Student: The target is the exodeoxyribonuclease 7 small subunit from Corynebacterium nuruki.

Target sequence: MTEPTQQQTFRPLDDLSYEQARDELVEVVKILELGQMSLDESLRYWERGEELAAYCGRYLDGASKKVEEALARRDGEGQGREQGPEQGQA

Starting binder sequence: DEEEEEEEESESEREELKKIIKLKMRHKKRKRKEVLEGLEEIEEKAEKRKEEGGDDDDEAKEIIAILKFLIDENEDFFELAIRFDVRLLKRL

A model of the two together, with the target as the first chain:
């Protein structure tokens, strides 16, 4: 921890919004493109990129599942007793 | 000297990493296709239901808007997720 003075010890994923994680993934790509670092450091950024990709993928998959479930309740035989609350919450 | 020995061992690890990265890229490309095709099918079904005219509820409109957003975001996400693998492979 004292070695990386850049505080690029990577923020916890739980603290990132989806957009922040996506932006950091863009930065990881740019950093890898520079190629001015050791292979070890490149691997650290690649590992971070894998974490970010997994996080983003889980976020999007979760959102997709929620939408699919909402659609299934509405389309599937009219059992969606929660039709009204999703938009109004009231 | 010892650092150079680590780098020589890293050459063997580098080859193994290349194989792993390539496999992950194939998986991401396959998943991209599955995810996007699935969302597009769901969006098409939702659009048909809305066009049938019995739906004036805001939930259907919101679901369609979210589906379109998710399609765009998944396209951008997979592009980034695959692109950083390509960049590391070029370094290896």
């Amino acid at each position: 921890m004292t070695e990386p003075t850049q505080q690029q010890t990577f923020r916890p994923l739980d603290d990132l919004s989806y957009e922040q994680a996506r932006d950091e993934l863009v930065e990881v790509v740019k950093i890898l493109e520079l190629g001015q670092m050791s292979l070890d450091e490149s691997l650290r950024y690649w590992e971070r990129g894998e974490e970010l990709a997994a996080y983003c993928g889980r976020y999007l998959d979760g959102a997709s599942k929620k939408v699919e479930e909402a659609l299934a309740r509405r389309d599937g035989e009219g059992q969606g007793r929660e039709q009204g609350p999703e938009q109004g919450q009231a | 000297d010892e650092e150079e020995e680590e780098e020589e061992e890293s050459e063997s690890e580098r080859e193994e990493l290349k194989k792993i990265i390539k496999l992950k890229m194939r998986h991401k490309k396959r998943k991209r296709k599955e995810v996007l095709e699935g969302l597009e099918e769901i969006e098409e079904k939702a659009e048909k239901r809305k066009e049938e005219g019995g739906d004036d509820d805001d939930e259907a409109k919101e679901i369609i808007a979210i589906l379109k957003f998710l399609i765009d975001e998944n396209e951008d996400f997979f592009e980034l997720a695959i692109r950083f693998d390509v960049r590391l492979l070029k370094r290896l």

Tutor: All structures and binding effects here are model predictions, so experiments might show something different.

Student: What does I71K, in the binder's second helix, do?

Tutor: This mutant is predicted to bind better and becomes the reference, the design we build on and compare against. Neither side chain keeps a steady contact with the target, so the interface doesn't explain the gain. Lysine may simply suit this spot on the binder better than a greasy isoleucine.

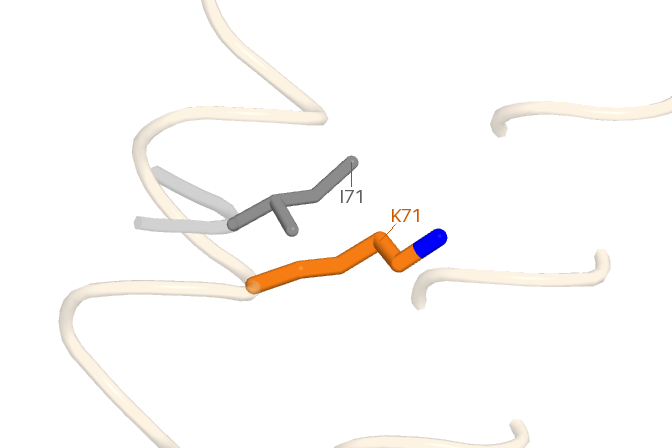
I71K, with the old side chain gray and the new one orange; target residues, blue in close-ups, are too distant to appear here. These views use one predicted model apiece and draw its polar contacts as dashes; the description keeps to bonds found in a majority of the models.

Student: What about K31Y in the first helix together with F84W in the second?

Tutor: That is a large predicted loss, so neither is kept. Binder K31 gives up a salt bridge to target D61, and the tyrosine only grazes target G57. Tryptophan at 84 still lies against target V29, L32, W46 and G49, but trades V28 and E50 for Y45. The lost charge pair, the bulkier ring or both could be responsible.

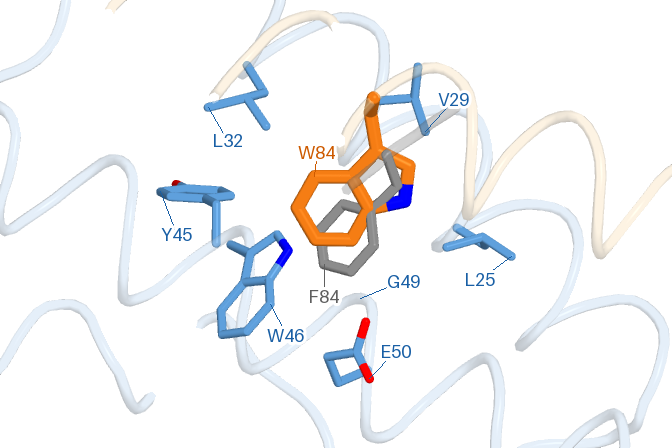
F84W among target L25, V29, L32, Y45, W46, G49 and E50.

Student: How does N74V, in the second helix, fare?

Tutor: It comes out far behind in the prediction. Both side chains touch target L60, so that contact doesn't explain it. Elsewhere, binder K24 loses its salt bridge to target E50. Valine lacks the polar amide and branches close to the backbone, and either difference might matter.

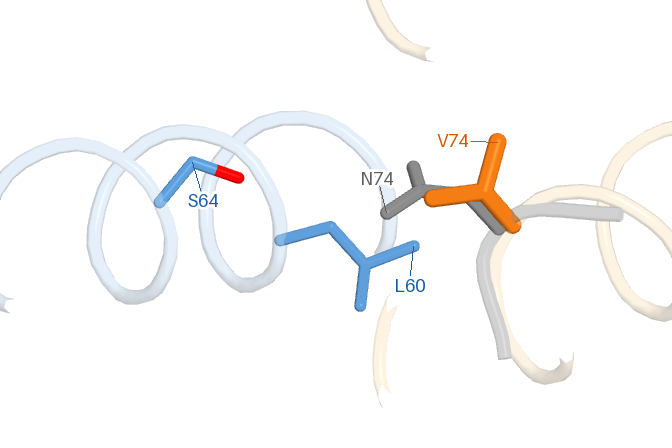
N74V beside target L60 and S64.

Student: And L17S, in the first helix?

Tutor: The predicted effect is negative. Binder L17 rests against target L43, whereas serine makes no lasting contact. A small polar side chain probably cannot cover that hydrophobic spot, and the reference keeps its leucine.

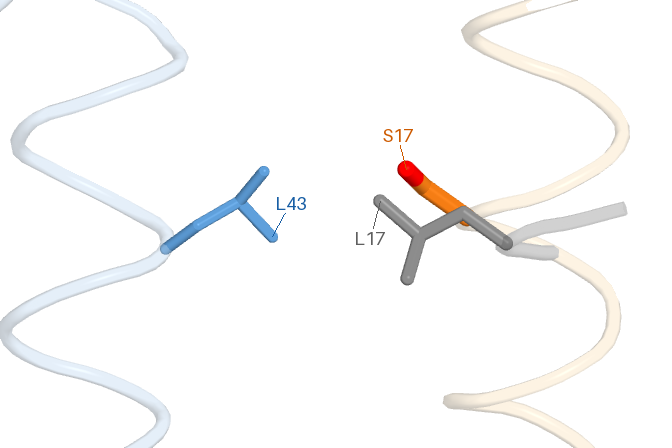
L17S beside target L43.

Student: What happens with K24H and I42L, both in the first helix?

Tutor: Together they give a predicted gain, and both join I71K in the reference. Binder H24 stays against target W46 and replaces lysine's salt bridge to target E50 with a hydrogen bond and close packing. Binder L42 touches target E68, as isoleucine does. Elsewhere, binder K45 reaches target L71, while binder E59 loses its salt bridge to target R74. The histidine ring may fit its neighbours more snugly, but neither substitution can be credited alone.

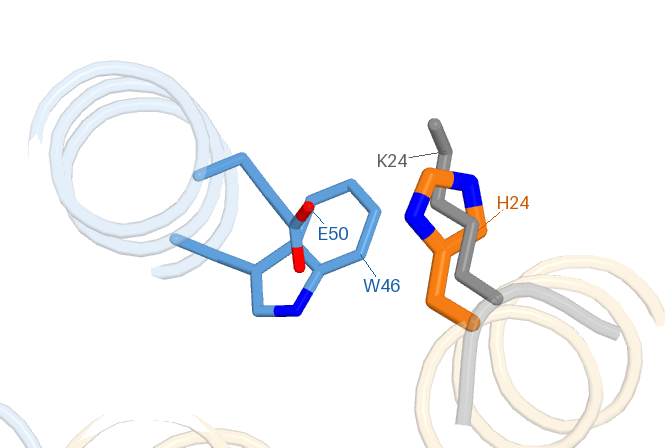
K24H with target W46 and E50.

Student: Back at binder position 74, what does N74F do?

Tutor: It is predicted to bind far worse. The ring keeps target L60 and adds D61, while binder K45 and I63 lose touch with target L71 and A70, respectively. Since a small and a large hydrophobic replacement both do badly, I infer that this position prefers asparagine's polarity or shape.

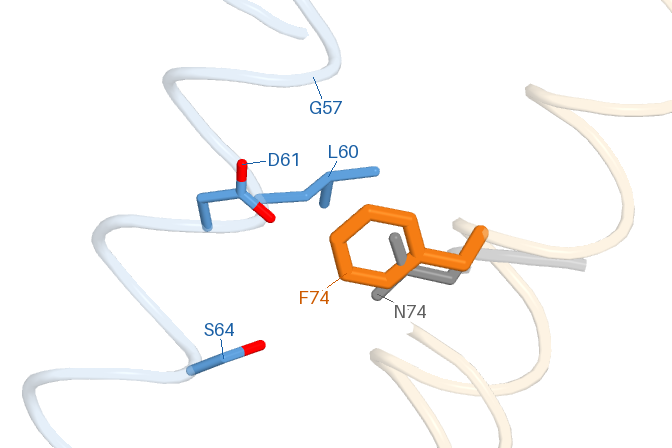
N74F near target G57, L60, D61 and S64.

Student: What about R91F, at the end of the second helix?

Tutor: By the model, this mutant is less likely to bind. Binder R91 hydrogen-bonds to target S42 and to the backbone of target G35 and M37. Phenylalanine's ring cannot make those bonds and leans on target L39 instead, apparently a poor exchange.

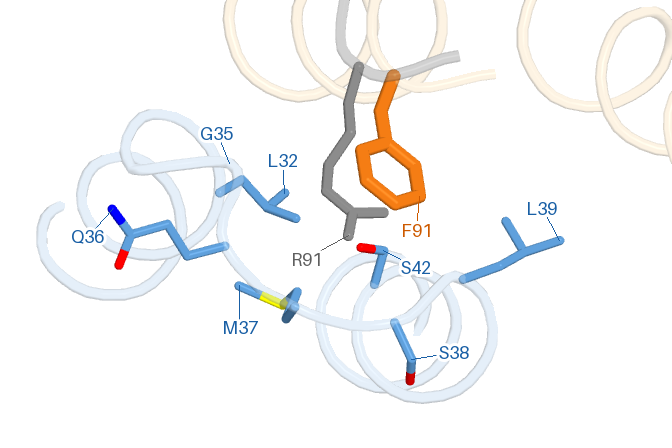
R91F by target residues G35 through L39, with L32 and S42.

Student: And L92E, in the binder's tail?

Tutor: It brings a predicted loss. Binder L92 sits against target L39, while glutamate finds no steady partner. Even at the chain's end, a hydrophobic contact seems to count, and a charged group is ill suited to making it.

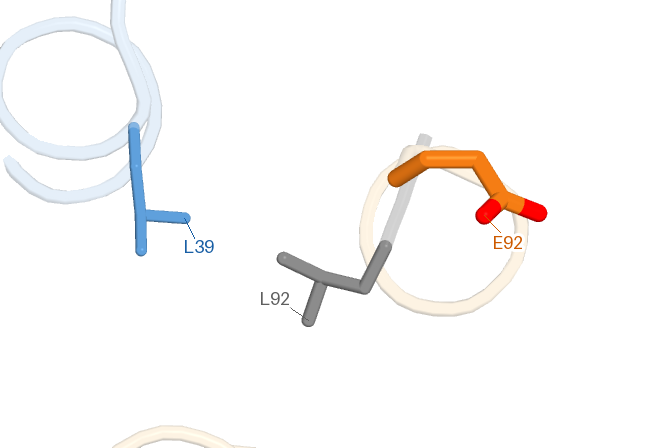
L92E next to target L39.

Student: How does R83M, in the second helix, compare?

Tutor: The prediction is essentially unchanged, so the reference keeps arginine. Methionine preserves the contact with target V29 but drops the salt bridge to target E33. That suggests the charge pair adds little, or that methionine's nonpolar contact makes up for it.

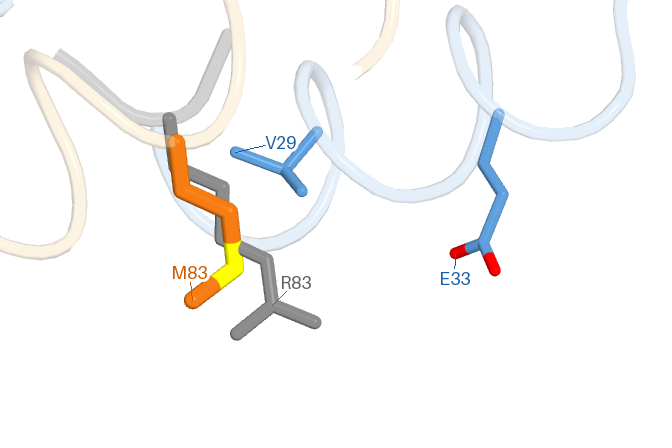
R83M with target V29 and E33.

Student: What does L88M do, further along that helix?

Tutor: It comes out ahead in the prediction and is carried into the reference. Binder L88 touches target W46, whereas methionine also reaches target S42 and L43. Its longer, unbranched chain probably follows this surface more closely. Nearby, binder F84 picks up target V28 and Y45 and lets go of L25, so the benefit may extend beyond one side chain.

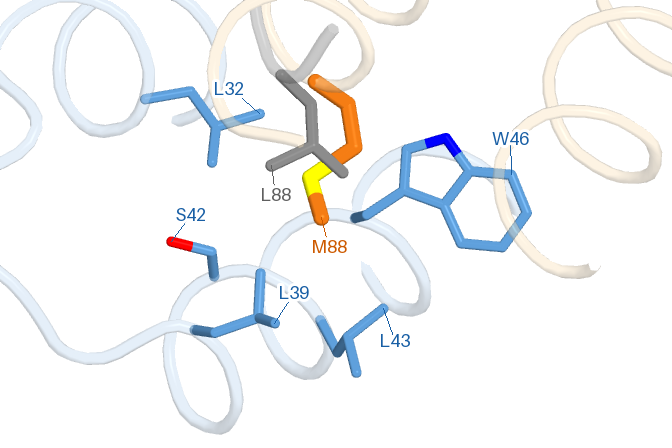
L88M among target L32, L39, S42, L43 and W46.

Student: Suppose A46L in the first helix is paired with L70I in the second?

Tutor: The predicted effect is strongly negative. Binder residue 46 meets target L71 either way, while isoleucine at 70 holds target A63 but loses S64. Extra bulk at 46 or altered branching at 70 could disturb the fit, and this mutant cannot separate the two.

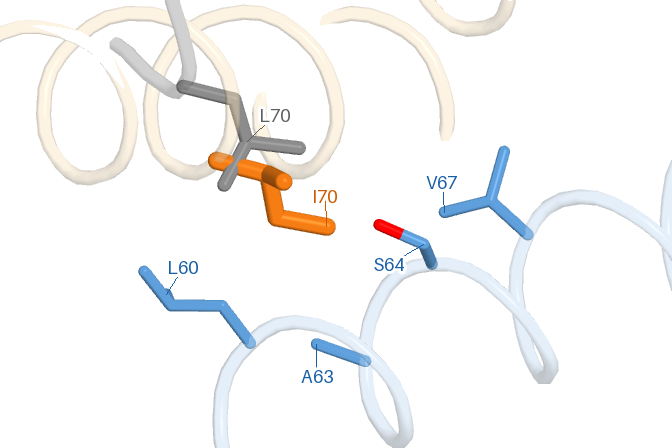
L70I facing target L60, A63, S64 and V67.

Student: What about I66Q, in the second helix?

Tutor: It is predicted to bind about as well, and isoleucine stays. Both side chains lie against target V67. Glutamine's methylene groups may supply enough nonpolar surface, so this contact appears to tolerate a polar tip.

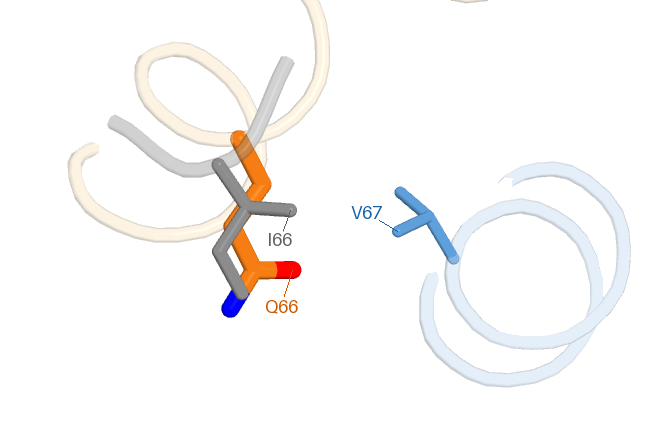
I66Q beside target V67.

Student: And R49A, in the first helix?

Tutor: It comes out level in the prediction and isn't adopted. Binder R49 forms a salt bridge with target D75 and a hydrogen bond to the backbone of target R74, while alanine merely brushes D75. However, arginine also puts its positive charge near that of R74, so attraction and repulsion may roughly cancel.

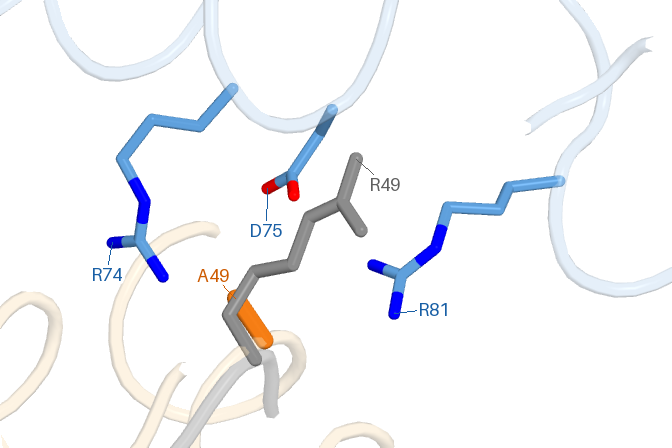
R49A near target R74, D75 and R81.

Student: What does the binder substitution L70V do by itself?

Tutor: That mutant is predicted to bind worse. Leucine settles against target A63 and S64, but the shorter valine only skims them and L60. Isoleucine also loses contact here, so leucine's reach and shape seem suited to these small target residues, though A46L clouds that earlier comparison.

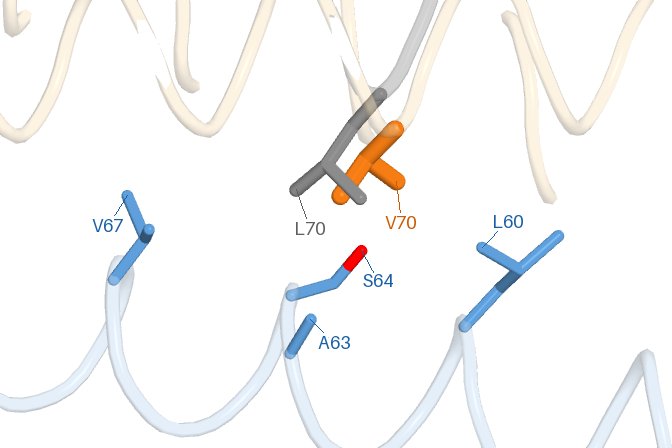
L70V opposite target L60, A63, S64 and V67.

Student: How about L80M, in the second helix?

Tutor: The result is a predicted loss. Both residues touch target L25, V26 and V29, so the direct contacts don't account for it. Binder R83 and F84 do slip away from target V29 and E50, respectively. Perhaps the less flexible leucine holds this region in place better.

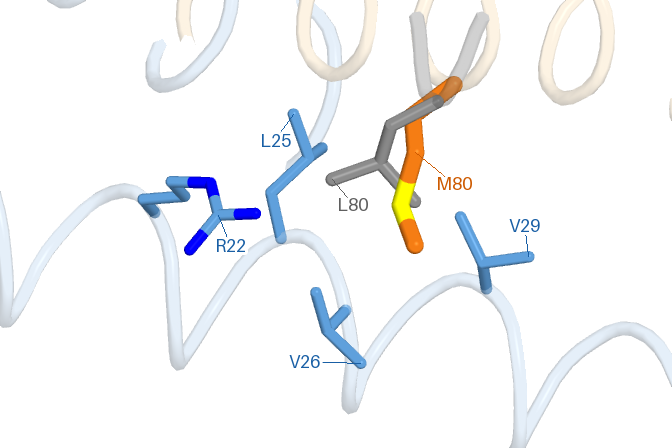
L80M with target R22, L25, V26 and V29.

Student: What happens with L42F and E73G, one in each binder helix?

Tutor: The pair is much less likely to bind, by the model. Phenylalanine at 42 keeps leucine's contacts with target E68 and L71. Glycine at 73 gives up a hydrogen bond to target Y18, a salt bridge to target R22 and most of the packing against Y18 and L60. Glycine also tends to destabilize helices, making it the likelier cause, but the substitutions aren't tested apart.

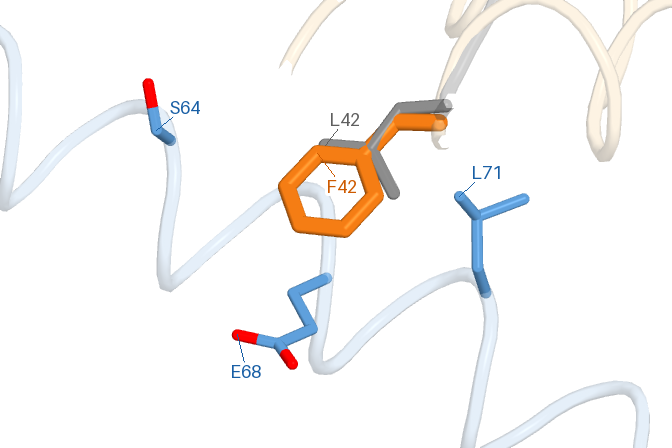
L42F near target S64, E68 and L71.

Student: And L67Y, in the second helix?

Tutor: It falls far behind the reference in the prediction. Leucine and tyrosine both touch target V67, and the contacts offer no clear explanation. The larger ring and its hydroxyl may be hard to accommodate where leucine fits.

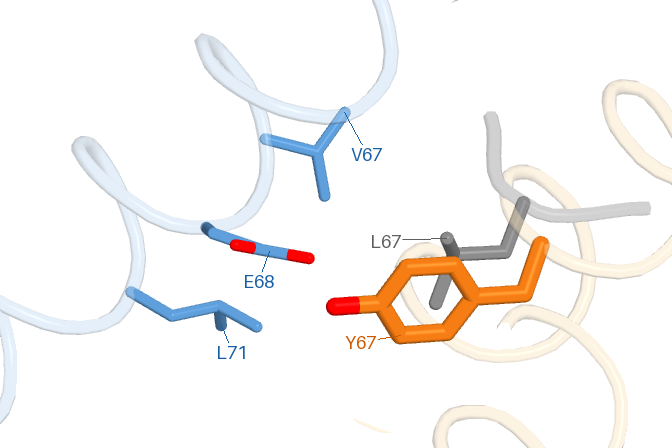
L67Y alongside target V67, E68 and L71.

Student: What does R87N do, toward that helix's end?

Tutor: The predicted effect is neutral, so arginine remains. Asparagine loses the salt bridge to target E33 but still touches that residue, along with L32, and hydrogen-bonds to the backbone of target V29. These contacts may compensate. As at binder position 83, a charge pair with E33 looks dispensable.

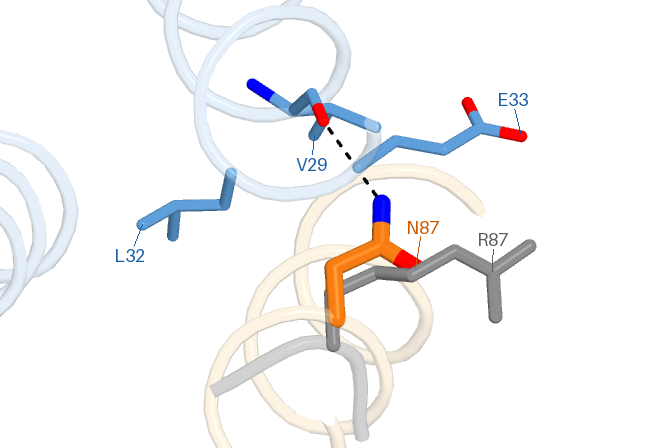
R87N with target V29, L32 and E33.

Student: What about F77I, in the middle of the second helix?

Tutor: It is predicted to bind better and enters the reference. Phenylalanine contacts target A53, C56, G57 and L60. Isoleucine keeps A53 and C56 but exchanges the others for R22 and L25, on another helical stretch of the target. The smaller side chain may nestle between the two stretches more easily. The gain comes even though binder K31 loses its salt bridge to target D61.

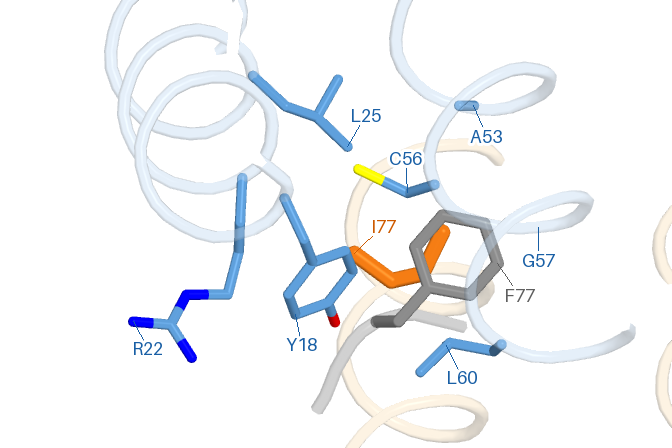
F77I among target Y18, R22, L25, A53, C56, G57 and L60.

Student: Which design is best overall?

Tutor: The one carrying K24H, I42L, I71K, F77I and L88M. It is predicted to bind far better than the starting design, and its interface is modelled with confidence.

Final binder sequence: DEEEEEEEESESEREELKKIIKLHMRHKKRKRKEVLEGLEELEEKAEKRKEEGGDDDDEAKEIIAILKFLKDENEDIFELAIRFDVRMLKRL

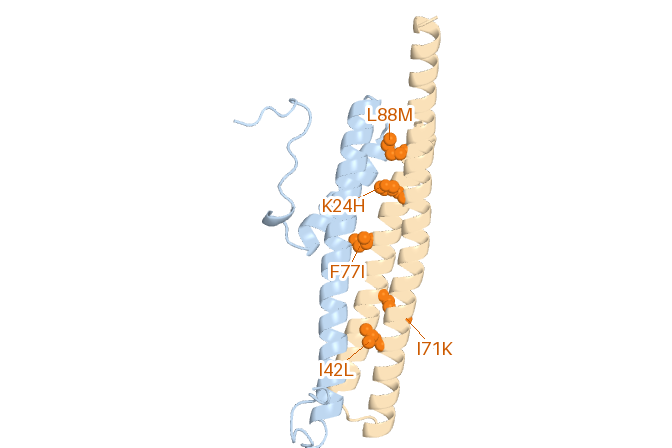
The final complex, with the target pale blue, the binder pale orange and side chains that differ from the start as orange spheres.

Student: So what does this target want from a binder?

Tutor: The predictions favor a closely fitted hydrophobic face along the binder's second helix. That means leucines at 67 and 70 against target V67, A63 and S64, a compact isoleucine at 77, and leucine at 80 against target L25, V26 and V29. Binder F84 and a flexible M88 meet target W46 and its neighbours, while binder L17 and L92 cover target L43 and L39.

They also favor particular polar residues on the binder: asparagine at 74, arginine at 91 to hydrogen-bond with target S42 and the nearby loop, and probably glutamate at 73 for target Y18 and R22. Binder H24, by target W46 and E50, is supported only in combination with L42. Binder positions 49, 66, 83 and 87 look more forgiving, each accepting the one replacement tried.

By the same predictions, avoid hydrophobic replacements at binder positions 74 and 91, polar ones at 17 and 92, tyrosine at 67, valine at 70 and methionine at 80. Glycine at 73 and tryptophan at 84 are suspect, though each appears only in a pair. Local fit seems to matter more than size or greasiness, since the same change from leucine to methionine is a predicted gain at 88 and a predicted loss at 80.